Interviewer: An arginine on a loop stands out at this site on 2-dehydro-3-deoxy-6-phosphogalactonate aldolase from Pseudomonadota.

The target sequence is: MIDLTAALAENPLIAILRGLAPENARPVSDVLFDAGFRIIEVPLNSPDPLESIAQIVAKHGVQAIVGAGTVLTTDQVGAVADAGGRIIVSPNMNPDVGRAAVARGLYWCPGVMTPSEAFTALDIGASVLKFFPAEMVPPAAIAAMRAVLPADAVVAAVGGITPDTMASYHAAGADGYGLGSALFKPSYTLDDIDRRARAFTSVLEELG

The starting minibinder, 69 residues long, is: MDERYREFWDNLEEQAASGEGGSNARLILLLRDYYRERYGSDDDAAFFDFLEDMTADEYDDFLDALAAR

What is the evidence for each mutation's effect?

Designer: Structures and outcomes alike are computed, with each predicted complex judged at its interface; nothing is measured. Every step mutates the best binder so far, called the reference.

Interviewer: Weaker or stronger: the binder with Glu20→Lys, Asp49→Ser and Glu52→Leu?

Designer: Neither, by prediction, so the reference stays. Loop residue 20 trades a hydrogen bond to target Ser116 for a salt bridge to target Asp96. In helix 3, positions 49 and 52 let go of the target's Arg18, Asn45 and Thr70, while Leu52 gains a backbone bond to target Gly160. The binder also shifts as a whole, so gains may be masking losses.

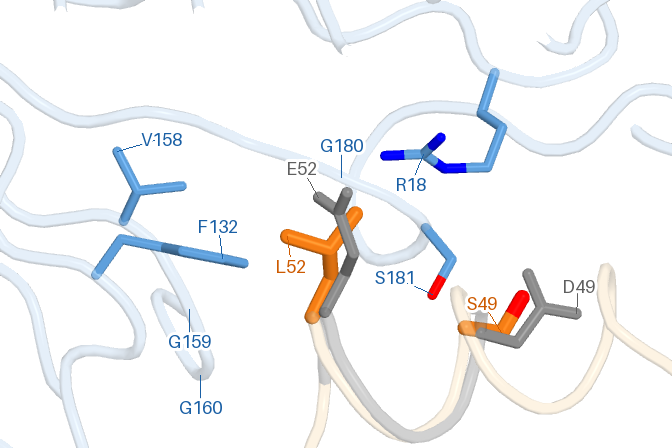
Glu52→Leu and Asp49→Ser near target Arg18, Phe132, Gly160 and Ser181, with the old binder laid onto the new pose, old side chains gray, new ones orange and target residues blue. The close-ups each come from a single predicted structure, whose polar contacts are dashed; the discussion ignores those that don't recur across predictions.

Interviewer: Does Met54→Leu impair binding?

Designer: No, predicted binding is left intact, and the reference is unchanged. The methionine, in the loop after helix 3, rests against target Pro133. Leucine only grazes that proline and target Glu135, which suggests that close packing here matters little.

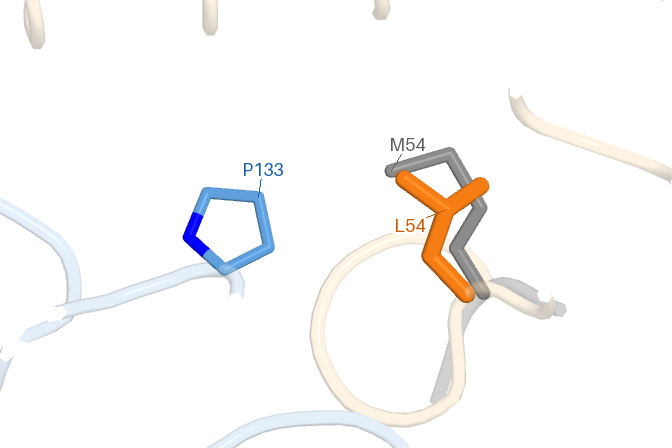
Met54→Leu beside target Pro133.

Interviewer: Is Arg4→Ala expected to increase affinity?

Designer: Yes, an increase is expected, and this becomes the reference. The arginine in helix 1 lies against target Gln76, which alanine hardly reaches, and binder Phe8 gains packing on target Pro91. Removing a long, charged side chain may let the helix settle better.

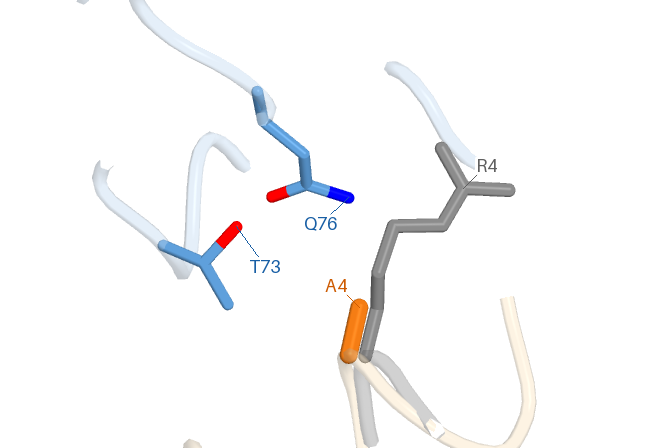
Arg4→Ala with target Thr73 and Gln76.

Interviewer: Would Asp49→Ala count as an affinity-maturing change?

Designer: No, it erodes predicted affinity and is set aside. In this reference, the aspartate forms a salt bridge with target Arg18 and a hydrogen bond with target Asn45. Alanine can make neither, and bonds from binder Asn24 to target Pro91 and from binder Ala45 to target Asn45 also go. A new bond from binder Asn11 to target Asn94 apparently cannot compensate in this setting.

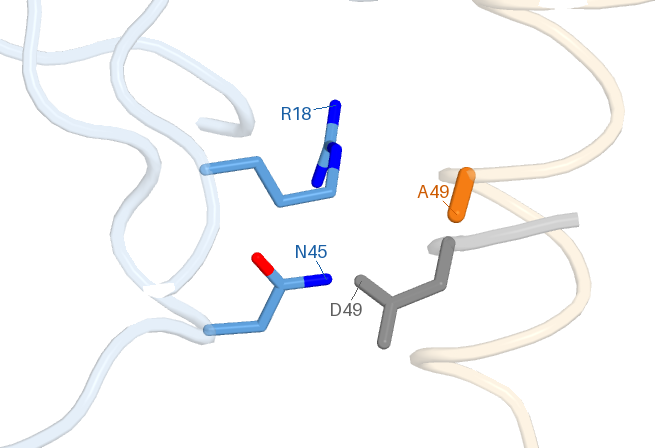
Asp49→Ala with target Arg18 and Asn45.

Interviewer: Is Asn24→Gln with Thr55→Asp an upgrade?

Designer: No, a predicted downgrade, so the reference holds. In helix 2, the longer glutamine keeps the bond to target Pro91 and adds others to the backbone of target Gly111 and Phe132, which hardly explains a loss. Loop residue 55, previously without a stable contact, now puts an acid near target Glu135. Repulsion is plausible, but the two mutations are not separated.

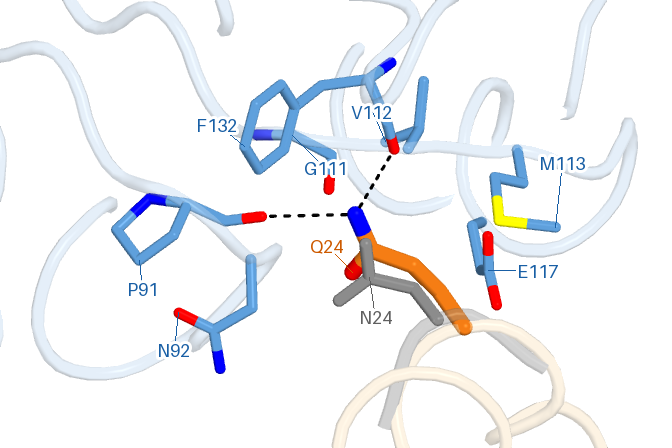
Asn24→Gln among target Pro91, Gly111, Met113, Glu117 and Phe132.

Interviewer: Following Ala4→Asn, Gly21→Asn and Asp53→His, how does the binder compare with the reference?

Designer: It is predicted to bind worse, and none is kept. Binder Asn4 bonds to target Thr73, and Asn21, in the binder's first loop, to target Ser116, Glu117 and Thr120. However, position 53 loses its hydrogen bond to target Ser181, and binder Asn24 its bond to target Pro91. Polar groups must shed water to pair up, so the added bonds may bring little.

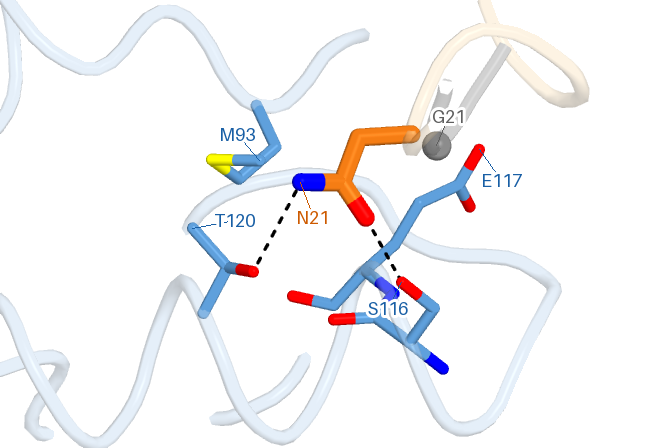
Gly21→Asn with target Met93, Ser116, Glu117 and Thr120.

Interviewer: Weaker or stronger with Ala45→Gln?

Designer: Weaker in the prediction, so alanine stays. This helix 3 residue bonds through its backbone to target Asn45. Glutamine bonds to that asparagine's backbone instead, and binder Asp49 loses its packing against target Arg18. The extra bulk may disturb the local fit.

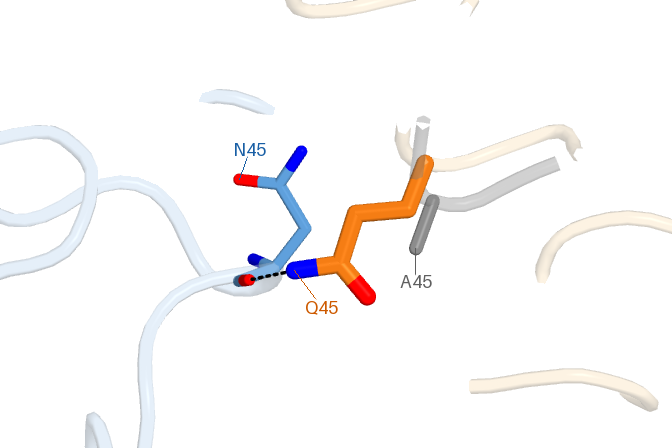
Binder Ala45→Gln beside target Asn45.

Interviewer: Does Ala4→Lys impair binding?

Designer: Yes, modelled binding is impaired, and the mutation is dropped. Alanine brushes the target's Leu72, Thr73 and Gln76, whereas lysine finds no lasting partner, and binder Phe8 comes off target Pro91. With arginine also inferior, this position seems to disfavor long, positive side chains.

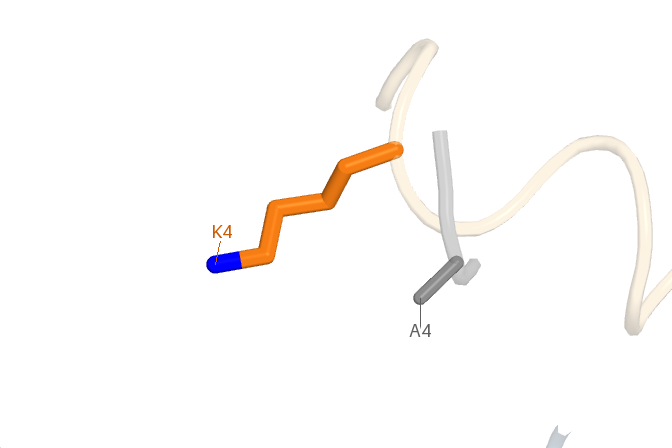
Ala4→Lys, with the old binder laid onto the new pose and no target residue close enough to draw.

Interviewer: Are Leu51→Val and Glu52→Leu expected to increase affinity?

Designer: No, a large decrease is expected, so neither is kept. Binder Val51 still meets target Phe132 and adds target Pro133. Binder Leu52 reaches target Ile16, Gly160 and Gly180, but gives up the salt bridge to target Arg18 and the bond to target Thr70. The lost charge is a likely cause, though the same leucine is tolerated in the first step, with other mutations and a shifted pose. Valine may share the blame.

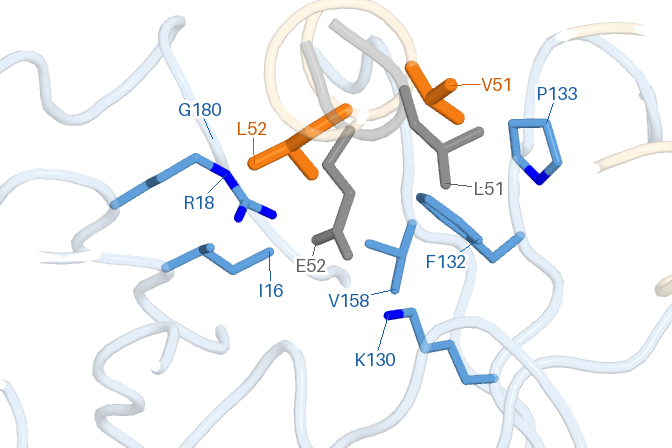
Glu52→Leu and Leu51→Val with target Ile16, Arg18, Phe132, Pro133 and Gly180.

Interviewer: Would Gly21→Leu, Asn24→Gln and Met54→Leu together be affinity-maturing?

Designer: Yes, they mature predicted affinity, and all three enter the reference. Where glycine only skims target Glu117, leucine lies against target Ser116. Glutamine again adds bonds to the backbone of target Gly111 and Phe132, while position 54 stays in faint contact with target Glu135. Since Met54→Leu alone is neutral, the gain probably comes from position 21, position 24 or both.

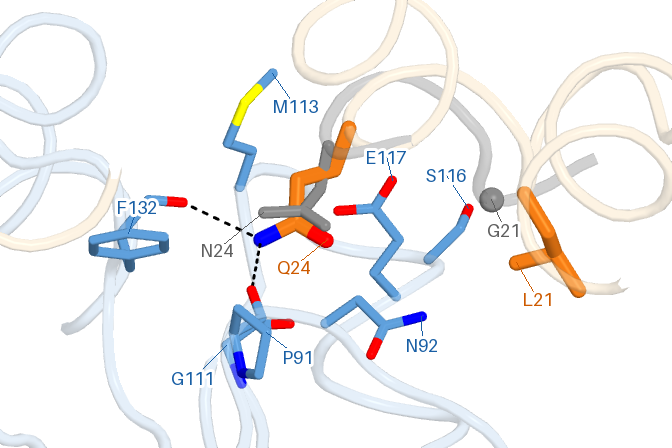
Asn24→Gln and Gly21→Leu with target Pro91, Gly111, Ser116, Glu117 and Phe132.

Interviewer: Is Leu27→Ala with Asp49→Ala an upgrade?

Designer: Yes, a computed upgrade, and the new reference. In helix 2, alanine at 27 keeps contact with target Met113 and Met136 but leaves target Pro133. Position 49 again loses its bond to target Asn45 and most of its contact with target Arg18. This time, binder Met1 and Tyr5 take up that asparagine, and binder Gln24 exchanges its bond to target Gly111 for packing on target Val112.

Asp49→Ala alone is harmful in an earlier reference, so its surroundings seem to matter. A smaller residue 27 may allow a different fit, but nothing isolates that effect.

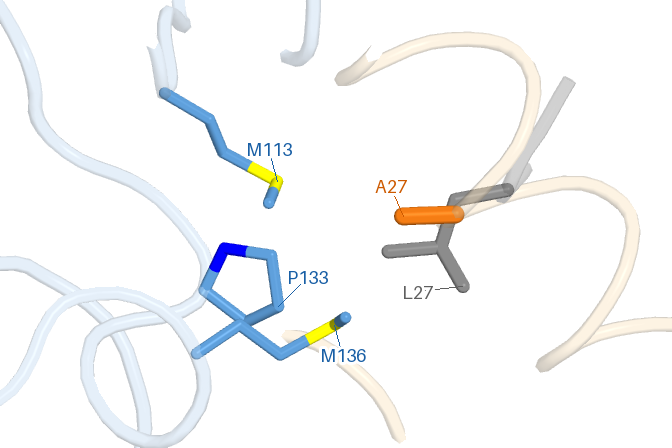
Leu27→Ala with target Met113, Pro133 and Met136.

Interviewer: Following Glu7→His, how does the binder compare?

Designer: It is predicted to bind comparably, and glutamate stays. Either side chain leans from helix 1 onto target Thr73, so that contact does not seem to need a negative charge.

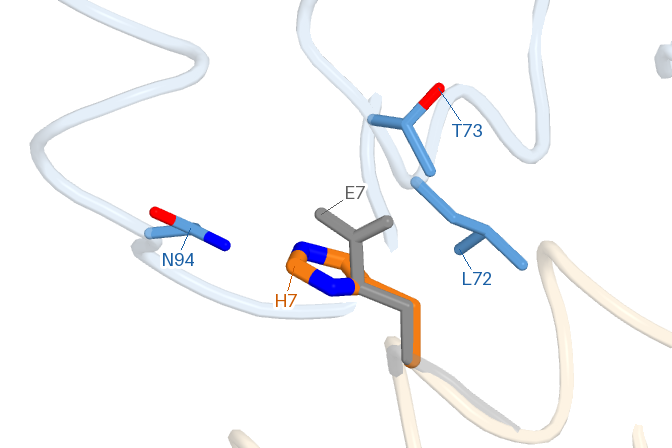
Glu7→His with target Leu72, Thr73 and Asn94.

Interviewer: Weaker or stronger with Tyr59→Arg?

Designer: Weaker, as modelled, so tyrosine remains. From helix 4 it covers target Glu135 and Met136. Arginine keeps only the glutamate contact, with no salt bridge despite the opposite charges. Binder Phe62 picks up the methionine, but binder Phe48, Glu52 and Leu54 each lose some packing. An aromatic ring probably suits this partly greasy surface better.

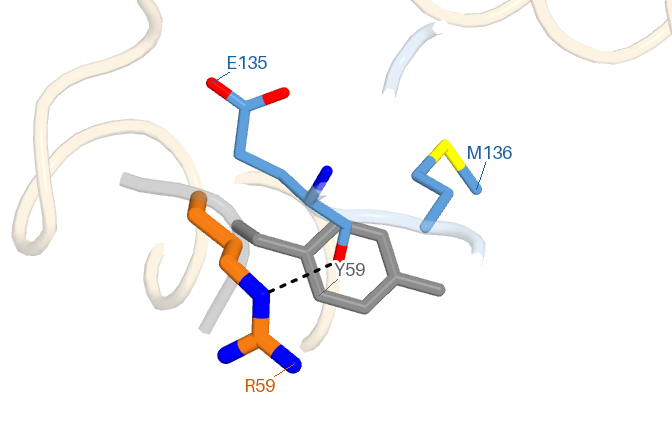
Tyr59→Arg with target Glu135 and Met136.

Interviewer: Does Leu54→Met impair binding?

Designer: No, predicted binding is about the same, and the reference keeps leucine. Methionine retains contact with target Glu135 and loses target Pro133. The swap is neutral in both directions, so either hydrophobic residue appears to serve.

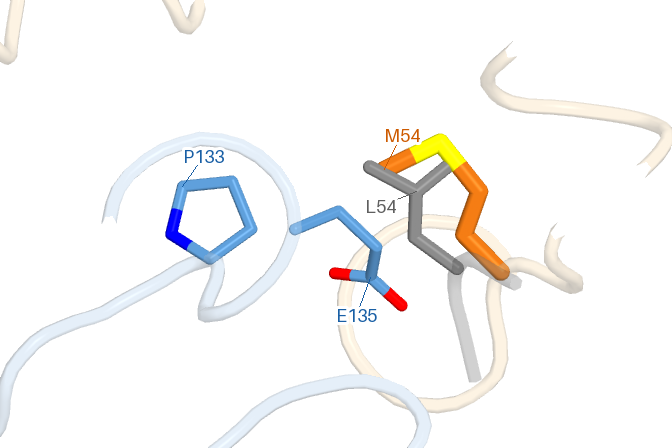
Leu54→Met with target Pro133 and Glu135.

Interviewer: Are Glu52→Ala and Thr55→Leu expected to increase affinity?

Designer: No, a large decrease is expected, and both are rejected. The glutamate pairs with target Arg18, sits against target Ile16 and Gly180, and shares a backbone bond with target Gly160. The threonine only grazes target Glu135. The variant cannot be placed reliably, so its contacts are unknown. Losing the salt bridge is a reasonable suspect, though leucine at 55 may contribute.

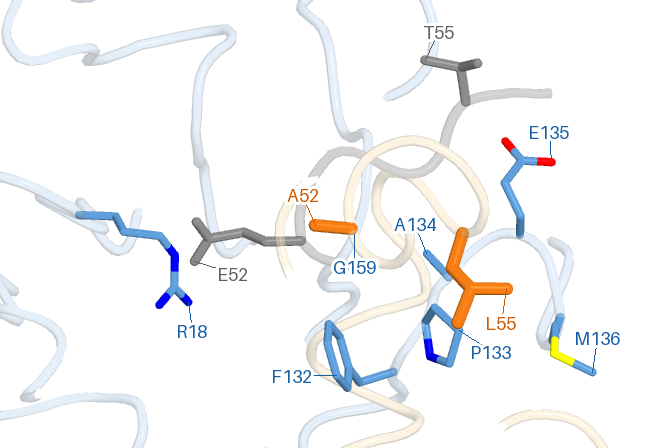
Glu52→Ala and Thr55→Leu, with the variant laid onto the earlier design's pose, near target Arg18, Phe132 and Glu135.

Interviewer: Which design comes out best overall?

Designer: The one carrying Arg4→Ala, Gly21→Leu, Asn24→Gln, Leu27→Ala, Asp49→Ala and Met54→Leu. It is predicted to bind far better than the start, with a confidently modelled interface.

Its sequence is: MDEAYREFWDNLEEQAASGELGSQARAILLLRDYYRERYGSDDDAAFFAFLEDLTADEYDDFLDALAAR

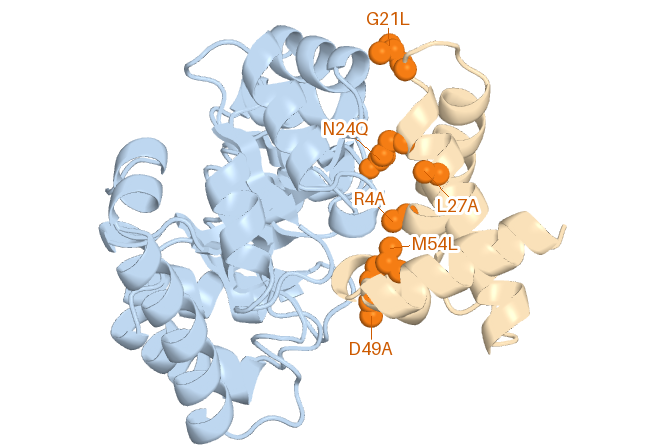
The whole final complex, with the target pale blue, the binder pale orange and side chains that differ from the start as orange spheres.

Interviewer: What does this target want from a binder?

Designer: The predictions favor glutamate at 52, facing target Arg18, and tyrosine at 59, over target Met136. They favor alanine at 4 and, in combination, leucine at 21 with a glutamine at 24 that reaches the target's backbone. Alanines at 27 and 49 are supported as a pair, while positions 7 and 54 allow some latitude.

Binder Phe8 and Phe48 cover target Pro91, and binder Leu51 meets target Phe132. Binder Tyr5, Gln15 and Asp53 supply hydrogen bonds to target Asn45, Asn92 and Ser181, respectively, though no step isolates any of these residues.

The predictions argue against long, positive side chains at 4, arginine at 59, glutamine at 45, and removing the acid at 49 or 52 without compensating contacts. They also suggest judging the whole fit, since extra hydrogen bonds do not ensure better predicted binding.